# Side-chain requirements of a minibinder against an Entamoeba FMN reductase-like protein

The starting design was a 64-residue minibinder that laid two helices against an NADPH-dependent FMN reductase-like domain-containing protein from *Entamoeba*.

Target sequence, possibly a single domain of the protein: MNERLNLSKVLIINGSPRLNGTTFLMLSLIKQELEKEGIITTFFQLGGKEIKSCKSYKTCKKSETCLQGDPIVNELIKKMKESDGIVIGSPTYFYDVPLEVKGMMNLCGLILSKQLERKVGVAVVVPHKGGSVYVYDTINHWFCSNNMFIVGSSHFIDRPINETIKERETENKKMIIRLSKNLSNLLHQLKK

Starting binder sequence: MTLTQKVRHALLILEDEEDGLRYKAEHTGDKGMKARWIAQAEDVNEAAGVLIQIFLDDDKRQRS

This is the structural model for those sequences.
């Protein structure tokens, strides 16, 4: 009874504009593992959507809504507030997140202004040649700025290379599964 | 190779094919060819989605 009403909720955000790609696969594995642990998951496809530049950035601080009426931003802030954990999956675009992920982080962080405090954050970064560590750092800095708890993440999901492809892909799946269990354990501990 | 490794390898090939089709679409002045290459890229991405779903379903069954 209490367990049904108090189940932990995790928002999973796909920052990749590629709908059926590596980022989606990794996030889907996380979704599957979290649901086995009794966690409610919500999947949000952010990549490929348009977030408008904010011409009134300072005025939306603590507003709890996007003052420009951006439907993507407003949906994101609602889902973030409802969640106990937030998983952000991102590809690596020239050492950074895609534009729409950056827009989400900029606007949602300011609008919510610490209302994400003590929620749990996880970054899942798919590398491209190099630069994934910067993407991981950027996302984790956003979690830190919101006073969130951070579970170790999968920024080390490497692209296959030569003779090590077989072992690396097996280890990446094991790392995703372990990350998911650590995330669920932390969420359960925080609920008491 | 394990099933996970086979799926990831196939997915990388499909991603490369999709990217190639989109590159050609963006570098042509022929509106008809652009539209056809975009449609083909969407078909390739849909195929990747089917592969991912088959893998997720199989992984869930084996780990339940």
């Amino acid at each position: 009874m209490n367990e049904r009403l108090n189940l932990s909720k995790v928002l999973i955000i796909n920052g990749s504009p590629r709908l059926n790609g590596t980022t989606f696969l990794m996030l889907s594995l996380i979704k599957q593992e979290l649901e086995k642990e009794g966690i409610i998951t919500t999947f949000f496809q952010l990549g490929g959507k348009e977030i408008k530049s904010c011409k009134s950035y300072k005025t939306c601080k603590k507003s709890e809504t996007c003052l420009q009426g951006d439907p993507i931003v407003n949906e994101l802030i609602k889902k973030m507030k409802e969640s106990d954990g937030i998983v952000i999956g991102s590809p690596t675009y020239f050492y950074d997140v895609p534009l729409e992920v950056k827009g989400m982080m900029n606007l949602c962080g300011l609008i919510l202004s610490k209302q994400l405090e003590r929620k749990v954050g996880v970054a899942v970064v798919v590398p491209h040649k190099g630069g994934s560590v910067y993407v991981y750092d950027t996302i984790n800095h956003w979690f830190c700025s919101n006073n969130m708890f951070i579970v170790g993440s999968s920024h080390f999901i490497d692209r296959p290379i030569n003779e090590t492809i077989k072992e690396r892909e097996t280890e990446n799946k094991k790392m995703i599964i372990r990350l998911s269990k650590n995330l669920s354990n932390l969420l359960h501990q925080l609920k008491k | 190779m394990t099933l996970t490794q086979k799926v990831r390898h196939a997915l990388l090939i499909l991603e490369d094919e999709e990217d190639g089709l989109r590159y050609k679409a963006e570098h042509t002045g022929d509106k008809g060819m652009k539209a056809r290459w975009i449609a083909q890229a969407e078909d390739v991405n849909e195929a990747a989605g089917v592969l991912i779903q088959i893998f997720l379903d199989d992984d869930k069954r084996q780990r339940s």

All structures and outcomes were computed rather than measured, with each change judged from a prediction of the interface.

The binder's first helix presented E15, E18 and D19 to R18 in a target loop, while T4, Q5 and R8 met the helical stretch around target E169. On the second helix, N45 hydrogen-bonded to target N20, and I52, F55 and L56 covered a largely hydrophobic patch containing target F24, L25 and L29. Further along, binder D59 and R63 formed salt bridges with target K173 and E33, respectively.

## 1. K60R

The K60R change on the binder's second helix left predicted binding about the same. Lysine had only grazed target Q32, whereas arginine lay against it and formed a hydrogen bond. Such a bond may gain little over the bonds to water that it replaces. The starting design was retained.

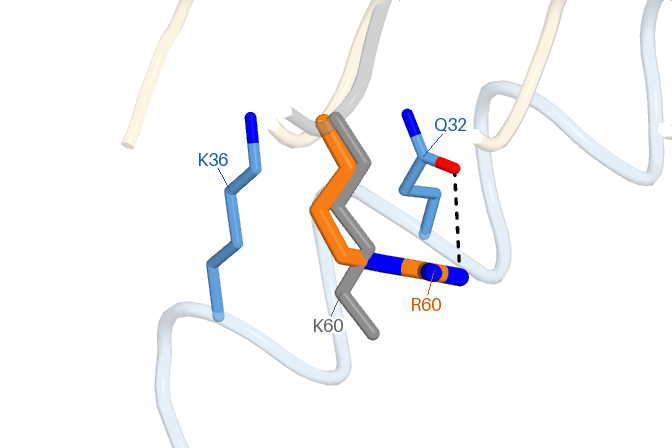
Binder change K60R beside target Q32 and K36, with the old side chain in gray, the new one in orange and target residues in blue. The close-ups each come from a single predicted structure, whose polar contacts are dashed; the text counts only contacts that most of the models share.

## 2. E15D

With E15D on the first helix, the modelled interaction became weaker. Glutamate had rested against target R18, hydrogen-bonded to the backbone and side chain of T22, and paired with R159. The mutant could not be placed reliably. Aspartate keeps the charge but is one methylene shorter, which suggests that reach mattered here. E15 was kept.

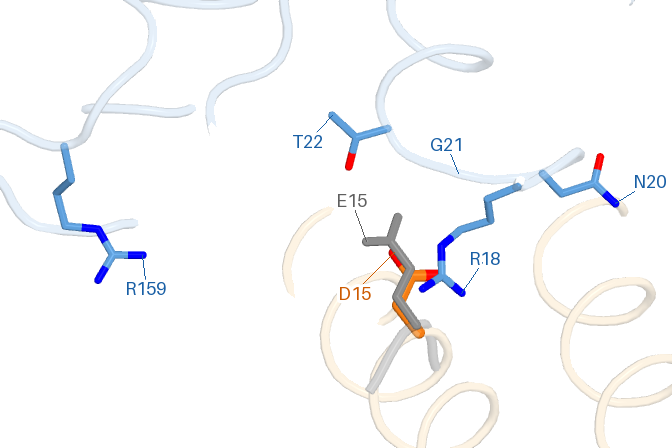
Binder change E15D among target R18, N20, G21, T22 and R159.

## 3. D19N

The D19N mutant was predicted to bind far worse and was set aside. Aspartate on the first helix had formed a salt bridge with target R18, and no dependable binding arrangement emerged with asparagine. Because the two residues are nearly the same size, loss of the negative charge is the likeliest explanation.

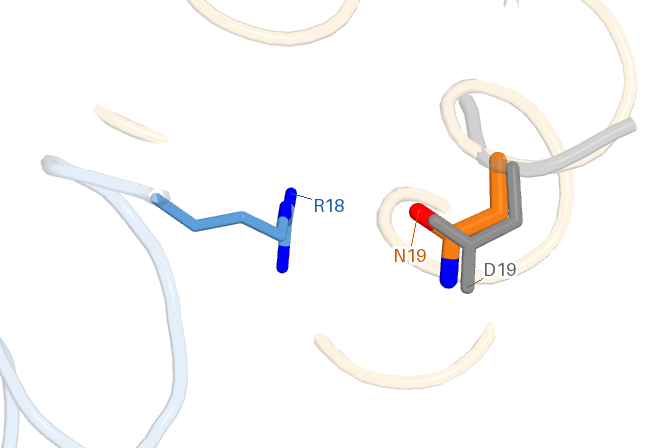
Binder change D19N next to target R18.

## 4. I52V

I52V, on the second helix, brought a large predicted loss. Isoleucine had fitted against target N20, F24 and L25, while the mutant's position on the target was uncertain. Valine preserves the branching and hydrophobicity but lacks one carbon, so it may have filled this site incompletely. Isoleucine stayed.

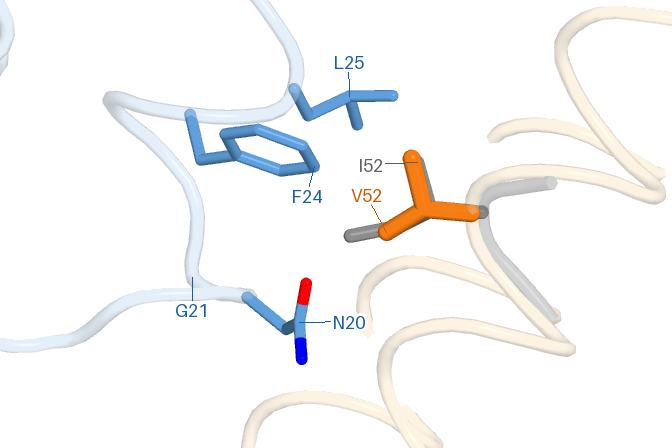
Binder change I52V with target N20, G21, F24 and L25.

## 5. Q5V

Q5V made no appreciable difference to the modelled interface and was not carried forward. Near the start of the first helix, glutamine had touched target E169 and hydrogen-bonded to T170. Valine leaned on target K166 instead, and binder F55 gained contact with target L29. Either the hydrogen bond contributed little or the new packing offset its loss.

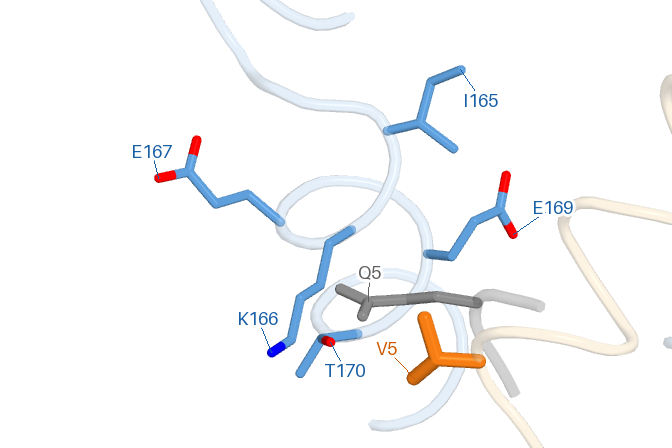
Binder change Q5V near target K166, E169 and T170.

## 6. E15Y

The modelled interface deteriorated with E15Y, and glutamate was again kept. The mutant's contacts could not be established, but tyrosine lacks the charge that had paired with target R159 and is poorly shaped to reproduce the bonds to target T22. Together with E15D, this suggested a need for a carboxylate at the end of a sufficiently long side chain.

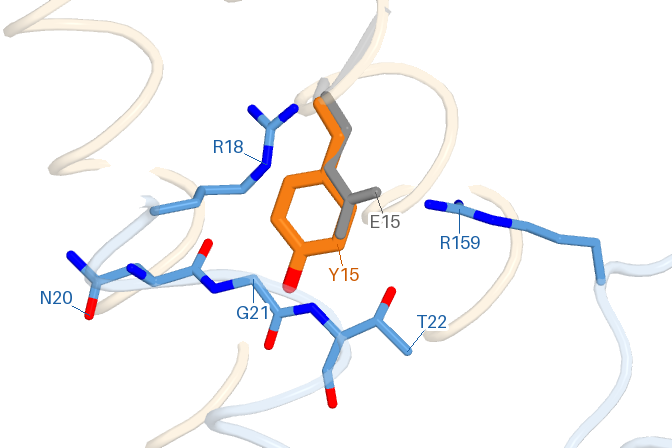
Binder change E15Y, overlaid on the earlier design's pose, with target R18, T22 and R159.

## 7. E18A

E18A made the modelled interaction much weaker and was dropped. Alanine removed the first-helix carboxylate that had formed a salt bridge with target R18, and the prediction settled on no clear placement. As with D19N, the remaining acidic residues apparently could not compensate for one missing partner of this arginine.

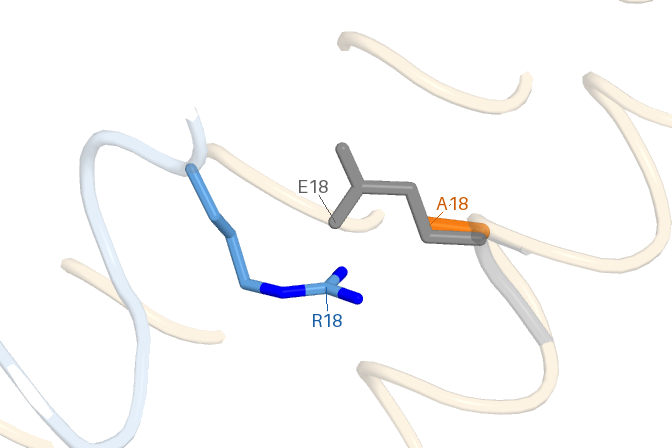
Binder change E18A, superimposed on the earlier design's pose, beside target R18.

## 8. F55Y

The F55Y mutant was predicted to bind better and became the best design so far. On the second helix, phenylalanine had contacted target L25. Tyrosine preserved that contact, extended to target L29 and E169, and hydrogen-bonded to E169. Its hydroxyl probably suited a site where hydrophobic surface borders an acidic side chain.

Elsewhere, binder E15 reached target G21 and binder N45 bonded to the backbone of target L19, while binder T4 and L11 lost touch with target K173 and L25, respectively.

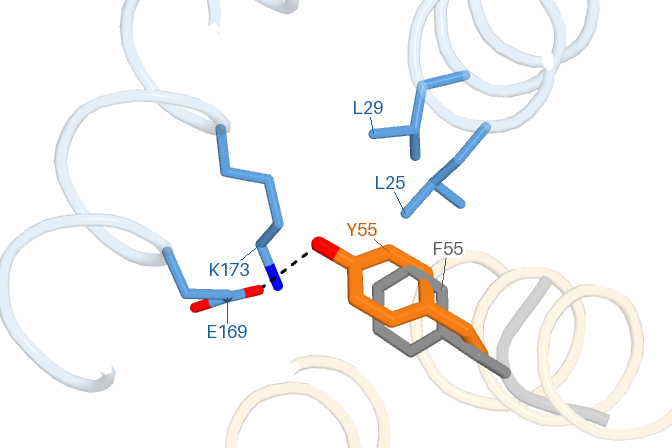
Binder change F55Y among target L25, L29, E169 and K173.

## 9. I52L

Made on the F55Y design, I52L caused the modelled interface to deteriorate sharply. The packing of isoleucine against target N20, F24 and L25 gave way to a complex too uncertain to interpret. Leucine has the same volume but branches one carbon further from the backbone, so the site seemed to select for shape as well as size. The change was discarded.

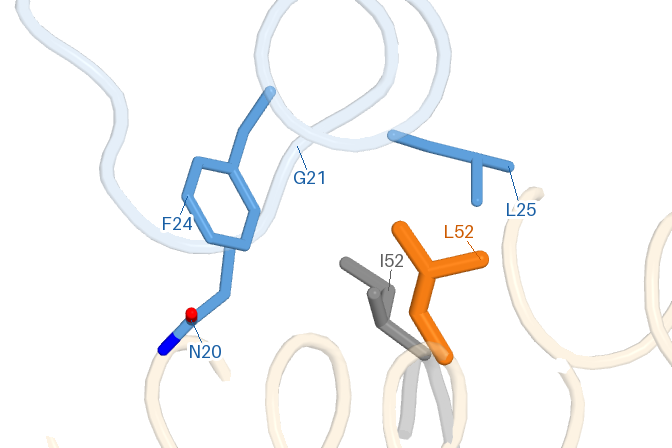
Binder change I52L, overlaid on the earlier design's pose, with target N20, G21, F24 and L25.

## 10. R8F

R8F on the first helix gave a predicted gain and joined F55Y in the best design so far. Arginine had hydrogen-bonded to target T22 and lain against L25 and E169. Phenylalanine gave up the hydrogen bond but touched the same residues and added target I165, while binder E15 lost its contact with target G21. An aromatic ring plausibly covered the nonpolar surface of L25 and I165 better than a flexible, charged chain.

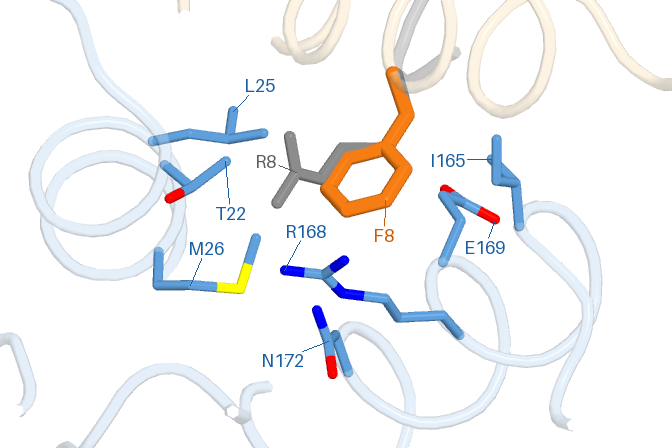
Binder change R8F surrounded by target T22, L25, I165, R168 and E169.

## 11. I52T

The modelled interaction weakened with I52T, which was not kept. Isoleucine had spanned target N20, G21, F24 and L25, whereas threonine reached only F24. A smaller, more polar side chain presumably could not supply the close fit also implied by I52V and I52L. Those larger losses arose in different backgrounds, so they do not establish threonine as the better substitute.

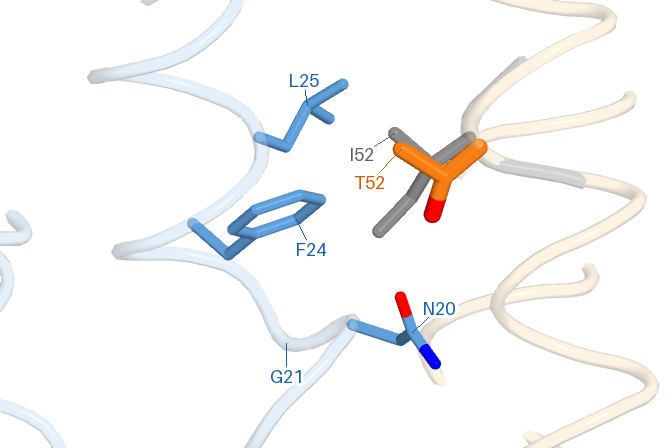
Binder change I52T facing target N20, G21, F24 and L25.

## 12. L11N

A large predicted loss followed L11N on the first helix, and leucine was retained. In the best design so far, L11 once again rested on target L25. Asparagine instead hydrogen-bonded to the target backbone at N20 and T22, and binder L56 also lost contact with L25. New interactions appeared elsewhere, including a salt bridge from binder E15 to target R18, but they apparently did not repay the loss of hydrophobic cover over L25.

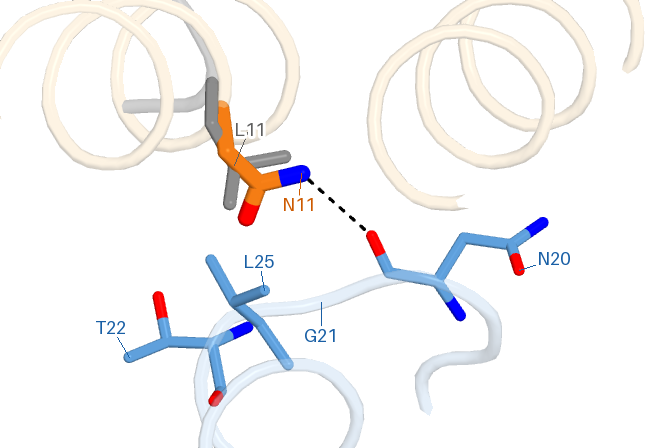
Binder change L11N near target N20, G21, T22 and L25.

## 13. R63F

The R63F mutant, altered at the end of the second helix, was predicted to bind worse. Arginine had formed a salt bridge with target E33 and touched I177, although it lay near the positive charge of K36. Phenylalanine contacted only target K36. The lost interactions probably outweighed any relief from charge repulsion, and R63 remained.

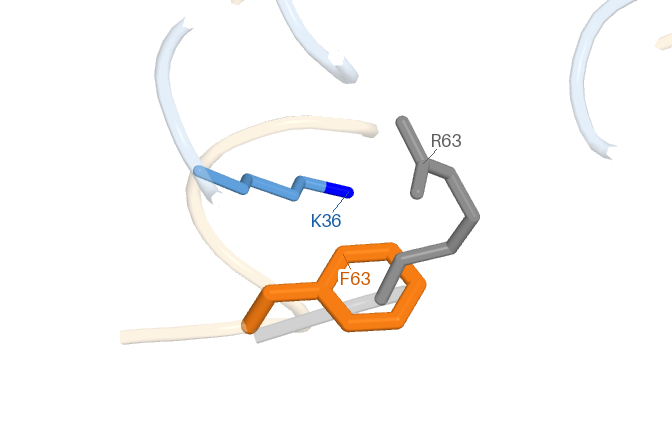
Binder change R63F beside target K36, with the old binder superimposed on the new pose.

## 14. K60L

Predicted binding was essentially unchanged by K60L, so lysine stayed. In this background it had lain against target Q32, whereas leucine merely brushed Q32 and K36. Taken with K60R, the result suggested a peripheral position at which neither the charge nor the contact mattered much.

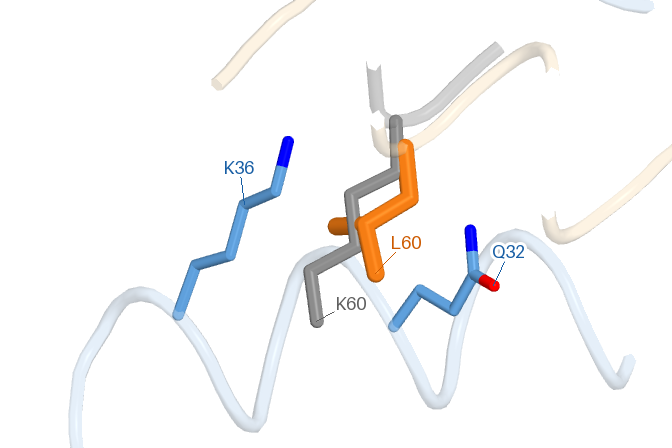
Binder change K60L alongside target Q32 and K36.

## 15. L56Y

With L56Y on the second helix, the design was predicted to bind much worse. Leucine had sat against target L25, S28 and L29, and no trustworthy arrangement was obtained for tyrosine. The larger, rigid ring may have been difficult to accommodate so close to the target helix. L56 was preserved.

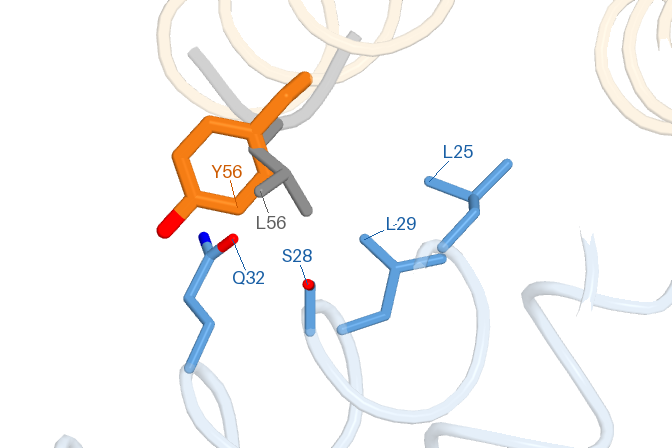
Binder change L56Y with target L25, S28, L29 and Q32.

## 16. L12Y

L12Y probably weakened the modelled interaction and was not adopted. Leucine on the first helix had contacted target I165 and R168. Tyrosine met target I161 instead, and binder E15 gained a salt bridge with target R18. The ring may have fitted less well beside I165, but this exchange of contacts does not clearly explain the outcome.

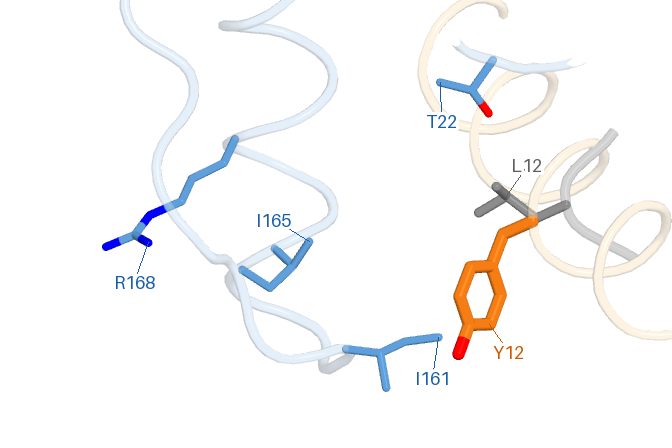
Binder change L12Y among target T22, I161, I165 and R168.

## 17. A48M

The modelled interface improved with A48M on the second helix, and the change was kept. Both alanine and methionine contacted target N20, so no new partner accounted for the gain. Nearby, binder E15 formed a salt bridge with target R18, and binder N45 added a hydrogen bond to the backbone of N20. The longer, flexible side chain may have seated the binder more snugly against this loop.

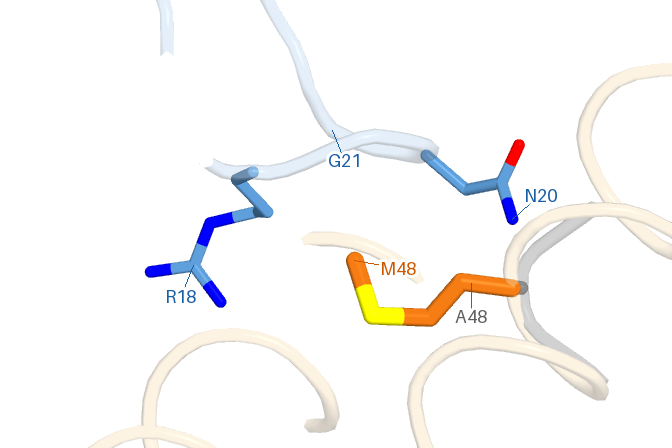
Binder change A48M next to target R18, N20 and G21.

## The resulting design and the target's preferences

The best design overall combined R8F, A48M and F55Y. It was predicted to bind far better than the starting design, and its interface was modelled with confidence.

Final binder sequence: MTLTQKVFHALLILEDEEDGLRYKAEHTGDKGMKARWIAQAEDVNEAMGVLIQIYLDDDKRQRS

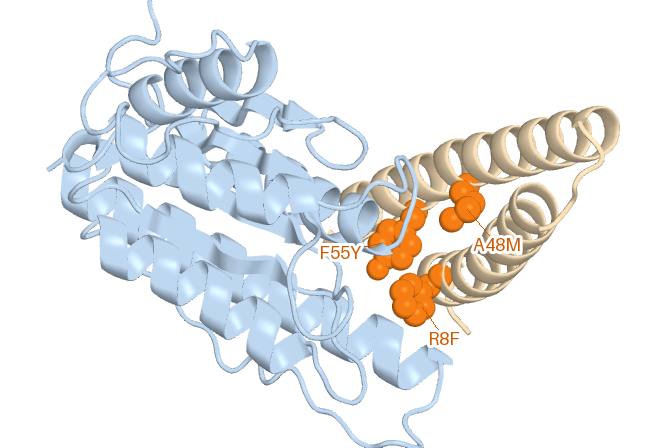
The whole final complex, with the target in pale blue, the binder in pale orange and the side chains changed by R8F, A48M and F55Y as orange spheres.

The predictions favored an acidic cluster facing target R18, made up of binder E15, E18 and D19, with position 15 long enough to bond to target T22 as well. They also favored closely fitted aliphatic side chains around target L25, namely isoleucine at binder position 52 and leucine at 11 and 56. Aromatic rings suited the region between target L25 and E169, with phenylalanine at binder position 8 and a hydrogen-bonding tyrosine at 55. Methionine was preferred at 48 against target N20, arginine at 63 opposite target E33, and probably leucine at 12 beside target I165. Binder positions 5 and 60 tolerated the substitutions tried.

On this computed evidence, a binder should avoid neutralizing the acidic cluster, shortening E15, reshaping I52, making position 11 polar, or placing an aromatic ring at 15, 56 or 63. An added hydrogen bond was not sufficient by itself, and the changes with a predicted gain all preserved or extended the packing of the residue they replaced.